Reading a charged, helical binding site one mutant at a time

A tryptophan is the landmark of this site. It sits on a helix of a DUF3782 domain-containing protein from Methanobrevibacter, the target, and a 73-residue helical minibinder lies against it. Everything below, structures and binding outcomes alike, is computed and not measured, so read each effect as a model's prediction.

Target sequence: MKSKEEIGEKIELLNDKIAGLRAEEDELTNELKVILAGSELQSIMLTSTLVNSEAQNRDLLEKFEKRAVELNKRYEEASIDGNAELKNQTHAMIWTNDIRLDTIKWVLEEDYEEI
Starting binder sequence: DDVFYFILAFLVDFEDDEDLKEMVEVLYDVTGDDDIMKRIRDFLESQLKYLDPEERERAEKAIEFIDEVLENS

Predicted starting complex, target first:
């Protein structure tokens, strides 16, 4: 039969394990919250594109196509210089800009097959 | 980490200060966590040196709005 001391030591070991699992759960929960926040910002940006007038979207198309050229140039320069932080930052900007452009083009029906 | 870069990318594209403030409030509503908002703020601050002047201005404004929502919470 296990002693009270042996049972107490087992309980302490189990409590340490539970604390470790809870810390892991908290880290995953934080990652999820940030992902959901980013997704919500993206949704708001895309919804704005869907409710814009044709004239507004024509202006944004021109603006963001010009920005894509500038961002791609910045990305190439960061890659040559070996600047990992600037490369990562610029990559995220390119990705976000490309999604906005694709949405604008879809709304305006550019690059689509004839109906 | 990658998600923080995307949050920065979205925030610097908002031209209007009132729209940017609203997006910061949306961030706070969705995260529901002061520590996460502080992490976003610190990340934005760490990235300022890589941004062009206009993007940096937007990011600095976003930092100010994050500080405001945390102060008022």
């Amino acid at each position: 039969m296990k002693s009270k001391e042996e049972i107490g030591e087992k309980i302490e070991l189990l409590n340490d394990k539970i604390a470790g699992l809870r810390a892991e759960e908290d880290e995953l929960t934080n990652e999820l919250k940030v992902i959901l926040a980013g997704s919500e910002l993206q949704s708001i940006m895309l919804t704005s594109t869907l409710v814009n007038s044709e004239a507004q979207n024509r202006d944004l198309l021109e603006k963001f196509e010009k920005r894509a050229v500038e961002l791609n140039k910045r990305y190439e320069e960061a890659s040559i210089d070996g600047n990992a932080e600037l490369k990562n930052q610029t990559h995220a900007m390119i990705w976000t800009n490309d999604i906005r452009l694709d949405t604008i083009k879809w709304v305006l029906e550019e690059d689509y097959e004839e109906i | 980490d990658d998600v923080f870069y995307f949050i920065l990318a979205f925030l610097v594209d908002f031209e209007d200060d009132e729209d940017l403030k609203e997006m910061v409030e949306v961030l706070y509503d969705v995260t529901g966590d002061d520590d996460i908002m502080k992490r976003i703020r610190d990340f934005l601050e760490s990235q300022l040196k890589y941004l062009d002047p206009e993007e940096r201005e937007r990011a600095e404004k976003a930092i100010e709005f994050i500080d405001e929502v945390l102060e008022n919470s």

The landmark is the target's Trp95. Ala92, Met93 and Thr96 lie beside it, and Val34, Leu41 and Ile44 add greasy surface on another stretch of helix. Around these sit positive charges: Lys33, Lys63, Arg67, Arg74 and Arg100. The starting binder places Phe6 against Trp95 and sets several acidic side chains opposite the positive ones. Each mutant below is compared with the parent sequence, meaning the best design so far. Try to answer each question before reading on.

1. Is binding better after phenylalanine 10 to tyrosine and tyrosine 50 to tryptophan, or not? Prediction: Better, yes, and plainly so; this mutant becomes the parent sequence. Position 10, on the binder's first helix, keeps its contacts with the target's Leu41, Gln42, Met45 and Thr96, and the tyrosine adds a hydrogen bond to Gln42. Position 50, on the third helix, still covers Glu85 and Leu86, and the tryptophan also reaches Asn83. The new polar bond and the larger aromatic surface may each help, but this pair can't separate them.

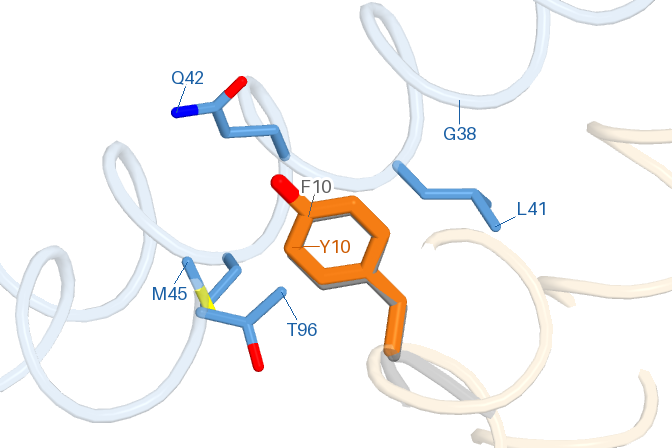
Phenylalanine 10 to tyrosine near the target's Gly38, Leu41, Gln42, Met45 and Thr96, with the old side chain gray, the new one orange and target residues blue. Here and below, any dashes link polar atoms that lie close in one sampled model; the text counts only contacts that most of the models share.

2. Rate valine 3 to tyrosine, aspartate 13 to glutamine and glutamate 22 to glutamine as a modification to the binder's binding. Prediction: Harmful, most likely, and by a large margin; the parent sequence stays. On the first helix, Asp13 makes salt bridges with the target's Arg67 and Arg100. Gln13 makes hydrogen bonds to Thr96 and Arg100 instead, but it has no charge to offer two arginines, which probably costs binding. Tyr3 trades Ile35 for Glu31 while keeping Val34, and position 22 touches nothing on the target before or after.

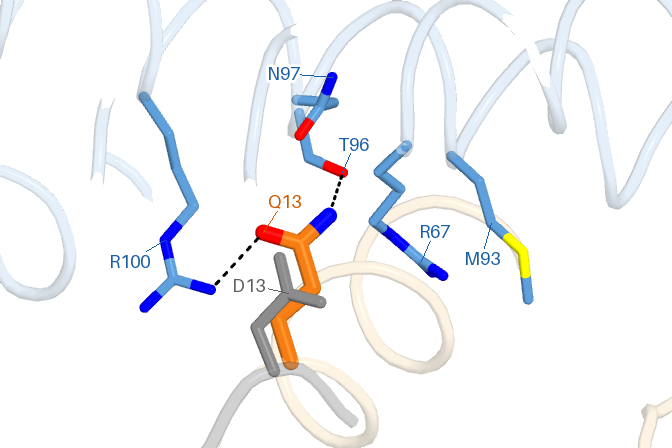
Aspartate 13 to glutamine, shown with the target's Arg67, Met93, Thr96, Asn97 and Arg100.

3. Assess whether the mutant with phenylalanine 4 to leucine, phenylalanine 6 to tyrosine and aspartate 13 to glutamine is likely to gain or lose affinity for the target. Prediction: Likely to lose affinity, plainly; the parent sequence stays. Leu4 still meets the target's Val34, and Tyr6 still covers Ala92 and Trp95. The clearest change is again at position 13, where salt bridges to Arg67 and Arg100 give way to hydrogen bonds with Thr96 and Arg100 and contact with Met45. Losing the negative charge is a likely reason, though the three edits came together.

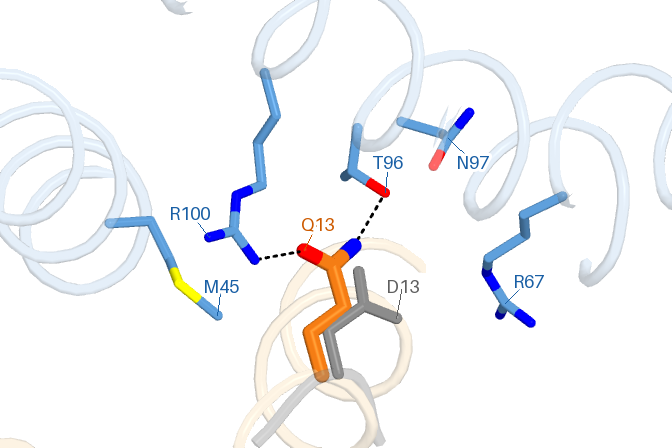
Aspartate 13 to glutamine in this mutant, beside the target's Met45, Arg67, Thr96, Asn97 and Arg100.

4. Could valine 3 to tyrosine, phenylalanine 6 to tyrosine and glutamate 22 to glutamine weaken the interaction with the target? Prediction: Unlikely; together they should strengthen it, plainly, and this mutant becomes the parent sequence. Tyr3 keeps the target's Ile35 but lets go of Val34, Tyr6 holds the same Ala92 and Trp95 surface as the phenylalanine did, and position 22 stays clear of the target. Nearby, Tyr10 picks up Gly38 and Val26 picks up Leu41, while Leu27 loses Ala37. These mixed changes don't explain the gain, and no single edit can claim it.

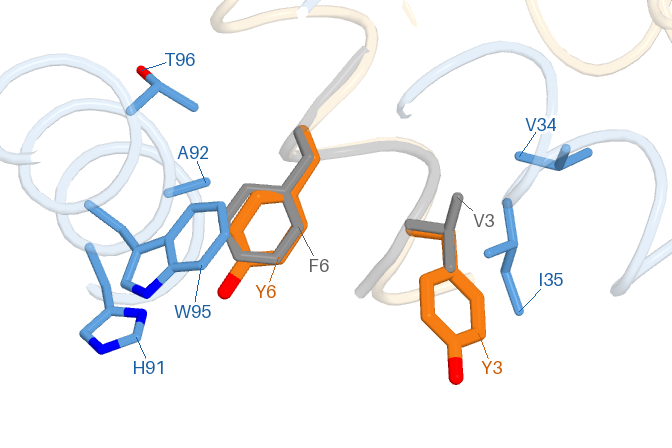
Valine 3 to tyrosine and phenylalanine 6 to tyrosine, with the target's Val34, Ile35, His91, Ala92, Trp95 and Thr96.

5. What's the likely effect of aspartate 13 to threonine, glutamate 15 to glutamine and aspartate 33 to glutamate? Prediction: Likely a loss in binding, and a large one; the parent sequence stays. Asp13 and Glu15, at the end of the first helix and in the loop after it, form salt bridges with the target's Arg67 and Lys63. Their neutral replacements make only faint contact, Thr13 with Met45 and Arg100, Gln15 with Lys63. Glu33, in a later loop, keeps its salt bridge with Lys33. Two lost charge pairs are the likely cause.

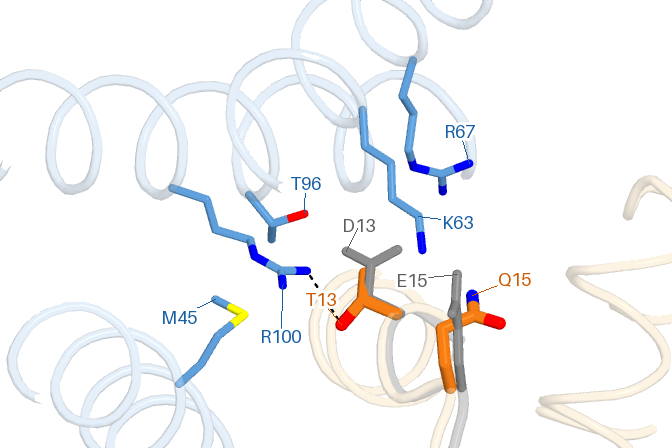
Aspartate 13 to threonine and glutamate 15 to glutamine, near the target's Met45, Lys63, Arg67, Thr96 and Arg100.

6. True or false: tyrosine 10 to tryptophan, glutamate 15 to methionine and glutamate 55 to proline strengthen binding to the target. Prediction: False; binding gets much weaker, and the parent sequence stays. Trp10 keeps the target's Leu41 and Thr96 but loses Gly38, Gln42 and Met45, though its backbone gains a hydrogen bond to Arg100. Met15 drops the salt bridge with Lys63, and Pro55, on the fourth helix, drops those with Arg67 and Arg74 along with contact to Met93. The whole binder also shifts in the model. Lost charge pairing probably contributes, but the share of each edit is unknown.

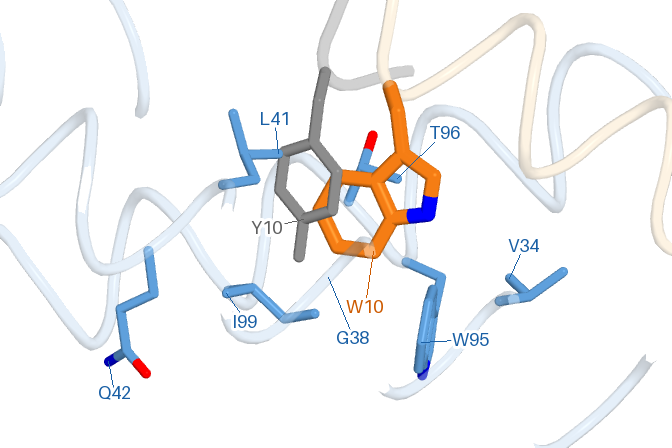
Tyrosine 10 to tryptophan among the target's Val34, Gly38, Leu41, Gln42, Trp95, Thr96 and Ile99.

7. Is binding better after phenylalanine 4 to leucine and aspartate 13 to glutamine, or not? Prediction: Not. It's plainly worse, and the parent sequence stays. Leu4 has only a light touch on the target's Val34, where the larger phenylalanine made firm contact. Gln13 swaps the salt bridge with Arg67 for a hydrogen bond to Thr96 and contact with Met45. Less greasy surface and a missing charge are both plausible reasons.

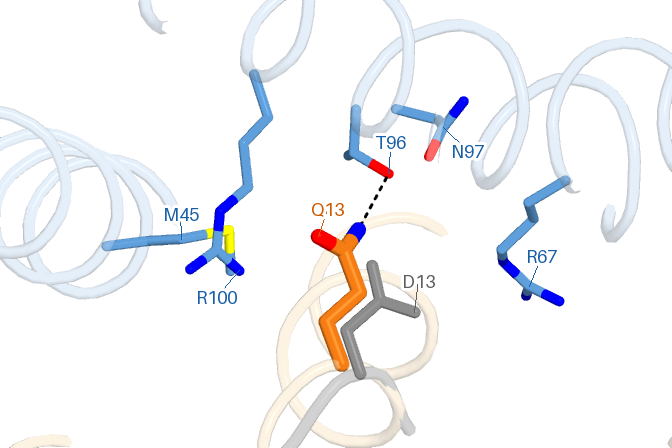
Aspartate 13 to glutamine, paired here with a change at position 4, near the target's Met45, Arg67, Thr96, Asn97 and Arg100.

8. Rate tyrosine 10 to phenylalanine, glutamate 15 to aspartate and arginine 39 to serine as a modification to the binder's binding. Prediction: Neutral, most likely; the parent sequence stays. Phe10 gives up the hydrogen bond to the target's Gln42 but keeps every other contact of the tyrosine. Asp15 still pairs with Lys63, as a shorter acid can. Ser39, on the third helix, abandons a salt bridge with Glu27, apparently at little net cost.

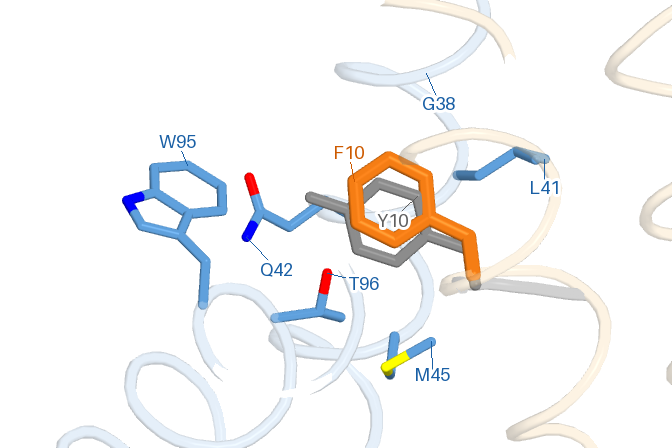
Tyrosine 10 to phenylalanine, with the target's Gly38, Leu41, Gln42, Met45, Trp95 and Thr96.

9. Assess whether the mutant with valine 26 to threonine, glycine 32 to glutamine and arginine 39 to glutamate is likely to gain or lose affinity for the target. Prediction: Likely neither; affinity probably holds, and the parent sequence stays. On the second helix, Thr26 keeps the target's Glu40 and Ile44 but loses Leu41, while neighboring Leu27 gains Ala37 and Leu41. Gln32 touches nothing, and Glu39 loses the salt bridge with Glu27. The small losses and gains may simply balance.

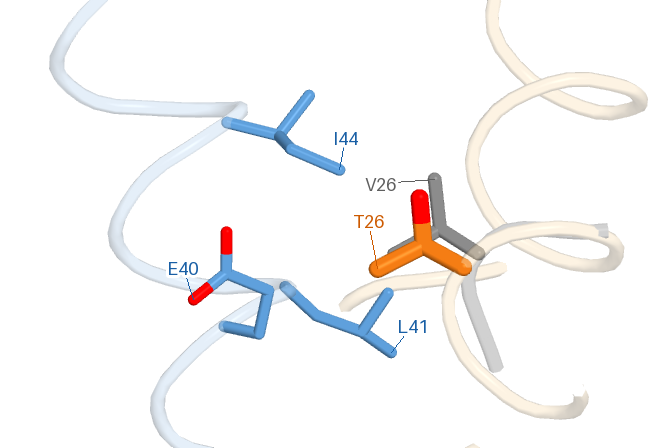
Valine 26 to threonine beside the target's Glu40, Leu41 and Ile44.

10. Could tryptophan 50 to asparagine and leucine 51 to threonine weaken the interaction with the target? Prediction: Yes, it likely weakens it, and by a lot; the parent sequence stays. Trp50 covers the target's Asn83, Glu85 and Leu86, while Asn50 only grazes Glu85 and Gln89. Next door, Leu51 rests on Gln89, and Thr51 has little hold there. The backbone hydrogen bond from Gln47 to Gln89 disappears too. Replacing two large nonpolar side chains with small polar ones is the likely reason.

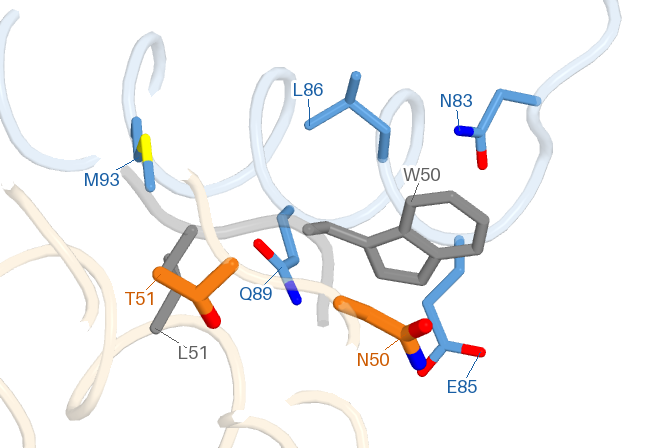
Tryptophan 50 to asparagine and leucine 51 to threonine, near the target's Asn83, Glu85, Leu86, Gln89 and Met93.

11. What's the likely effect of arginine 39 to glutamate, glutamine 47 to asparagine and tryptophan 50 to tyrosine? Prediction: Likely a loss in binding, a plain one; the parent sequence stays. Gln47, on the third helix, bonds to the target's Glu85 and Gln89, and the shorter Asn47 keeps only Gln89. Tyr50 still covers Glu85 and Leu86 but no longer reaches Asn83. Glu39 loses its pairing with Glu27, and the binder's Asp1 now sits near the like-charged Glu31. Shorter reach at positions 47 and 50 may explain the drop, though the edits can't be separated.

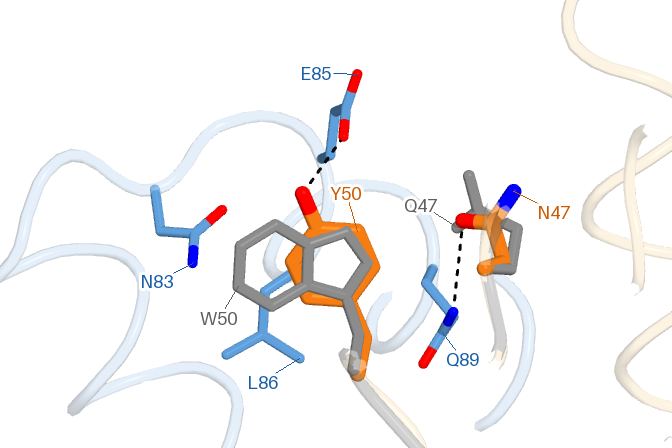
Tryptophan 50 to tyrosine and glutamine 47 to asparagine, with the target's Asn83, Glu85, Leu86 and Gln89.

12. True or false: aspartate 19 to methionine and phenylalanine 43 to leucine strengthen binding to the target. Prediction: False; binding gets plainly weaker, and the parent sequence stays. Neither original residue touches the target. Met19, on the second helix, gains contact with Ile44, and Tyr3 and Ile7 pick up contacts as well, but Tyr10 loses Gly38 and Val26 loses Glu40 and Leu41. The contacts alone don't settle why the balance is negative.

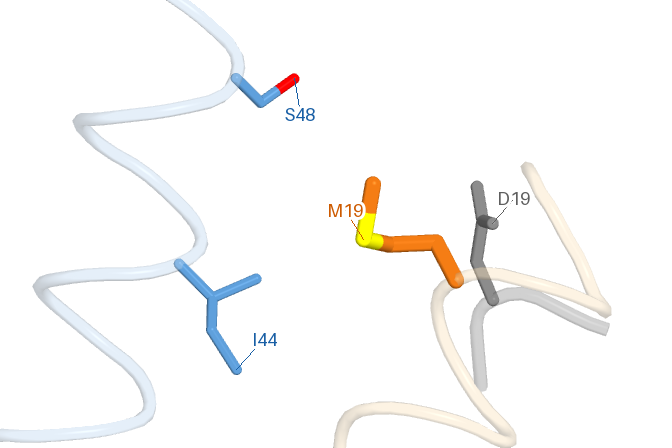
Aspartate 19 to methionine, shown with the target's Ile44 and Ser48.

13. Is binding better after glutamate 15 to aspartate and aspartate 52 to isoleucine, or not? Prediction: Not better; essentially unchanged, so the parent sequence stays. Asp15 preserves the salt bridge with the target's Lys63. Ile52, in the loop before the fourth helix, gives up a salt bridge with Arg74 and keeps only a glancing contact. Glu55 still pairs with Arg74, which may cushion the loss.

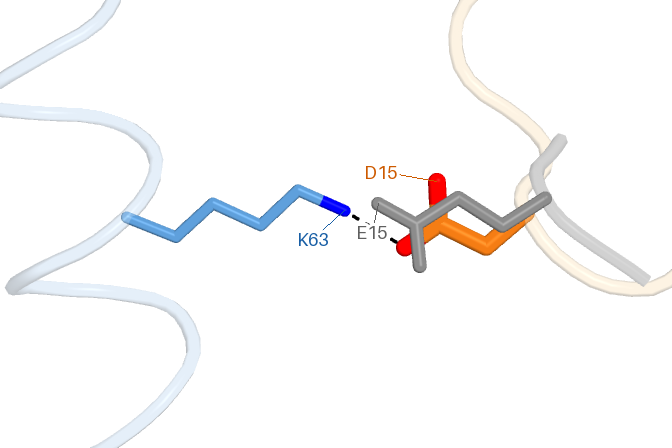
Glutamate 15 to aspartate opposite the target's Lys63.

14. Rate alanine 9 to asparagine, valine 26 to alanine and leucine 51 to lysine as a modification to the binder's binding. Prediction: Harmful, most likely, and severely; the parent sequence stays. In the parent, Ala9 sits against the target's Ala92, Met93 and Thr96, Val26 against Glu40, Leu41 and Ile44, and Leu51 against Gln89. The model finds no dependable placement for this mutant, so its new contacts can't be read. A bulkier polar group at position 9 and a charge at 51 may both fit badly on these surfaces.

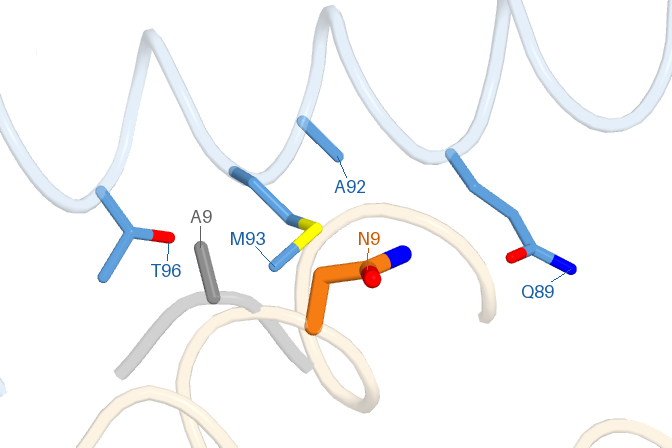
Alanine 9 to asparagine near the target's Gln89, Ala92, Met93 and Thr96.

15. Assess whether the mutant with aspartate 13 to serine and glutamine 47 to lysine is likely to gain or lose affinity for the target. Prediction: Likely to lose affinity, by a large margin; the parent sequence stays. Ser13 loses the salt bridge with the target's Arg67 and only brushes Met45 and Arg100. Lys47 gains a salt bridge with Glu85 but gives up both bonds to Gln89, one of them from its backbone, though Trp50's backbone now bonds there. The new charge pair evidently doesn't make up for the losses, of which the one at Arg67 is probably important.

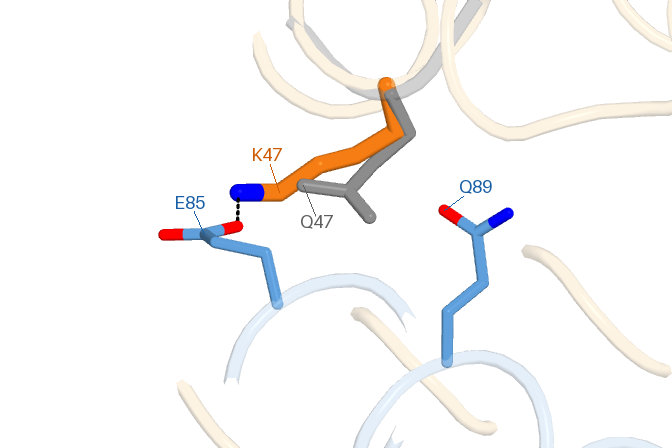
Glutamine 47 to lysine beside the target's Glu85 and Gln89.

16. Could tyrosine 3 to phenylalanine and alanine 9 to leucine weaken the interaction with the target? Prediction: Yes, it likely weakens it, greatly; the parent sequence stays. Tyr3 rests on the target's Ile35, and Ala9 lies close to Ala92, Met93 and Thr96. Again the model settles on no trustworthy placement, so the mutant's contacts are unknown. Leucine's extra bulk at position 9 is a plausible cause, but the pair leaves that unproven.

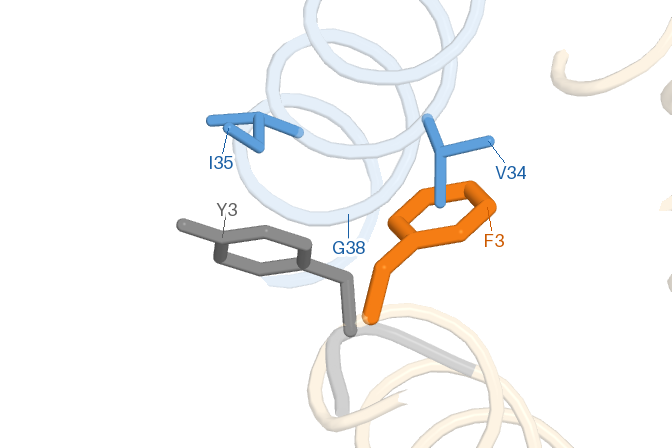
Tyrosine 3 to phenylalanine, laid onto the earlier design's pose, with the target's Val34, Ile35 and Gly38.

17. What's the likely effect of aspartate 33 to glutamate and glutamate 55 to tyrosine? Prediction: Likely a loss in binding, a large one; the parent sequence stays. Glu55 bridges the target's Arg67 and Arg74 and touches Met93. Tyr55 keeps Met93 and a hydrogen bond to Arg67 but has nothing for Arg74. Glu33 has only a weak hold on Lys33. Some new contacts appear around Tyr3, Tyr6 and Tyr10, yet weaker charge pairing probably outweighs them.

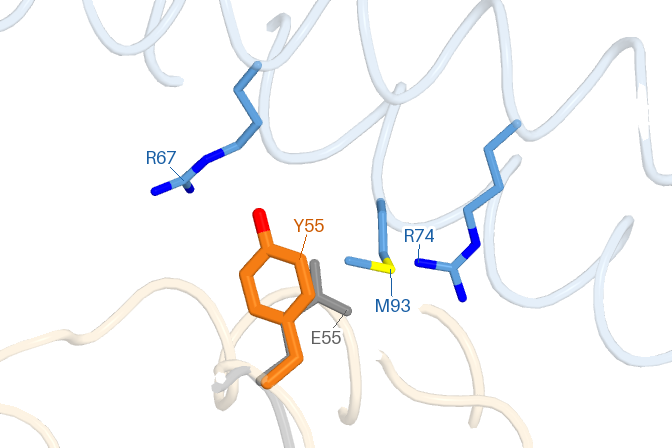
Glutamate 55 to tyrosine, with the target's Arg67, Arg74 and Met93.

The overall best is therefore the mutant from question 4. It differs from the start by Tyr3, Tyr6, Tyr10, Gln22 and Trp50, and is predicted to bind far better.

Final binder sequence: DDYFYYILAYLVDFEDDEDLKQMVEVLYDVTGDDDIMKRIRDFLESQLKWLDPEERERAEKAIEFIDEVLENS

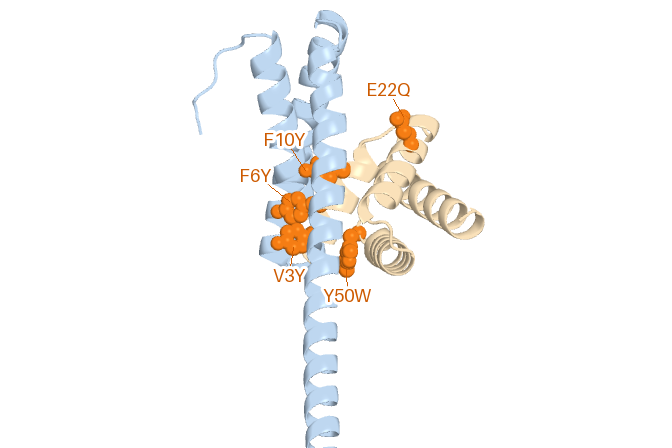
The whole final complex, target pale blue and binder pale orange, with the side chains that differ from the start as orange spheres.

What does this target want from a binder? First, the predictions favor negative charge facing its lysines and arginines. Every mutant that replaces Asp13 with a neutral residue loses ground, always alongside other edits. Position 15 seems to want an acid of either length opposite Lys63, and Glu55 looks valuable opposite Arg67 and Arg74. Asp33 is best left alone, though its glutamate swap was never tested by itself. Not every salt bridge matters equally: those from Arg39 and Asp52 appear dispensable.

Second, the predictions favor broad aromatic side chains at the greasy patches: tyrosine at 3 and 6, tyrosine or phenylalanine at 10, and tryptophan at 50. Phenylalanine looks safer than leucine at 4. Position 9, close to the helix that carries Trp95, appears to want something as small as alanine, and Leu51 is best kept nonpolar. Position 26 accepts threonine.

Third, the predictions favor glutamine at 47, where it reaches both Glu85 and Gln89. What to avoid is neutralizing the acids at 13, 15 and 55, shrinking Trp50, or crowding position 9. Because most edits were tested in groups, these are leanings, and single changes would be the way to firm them up.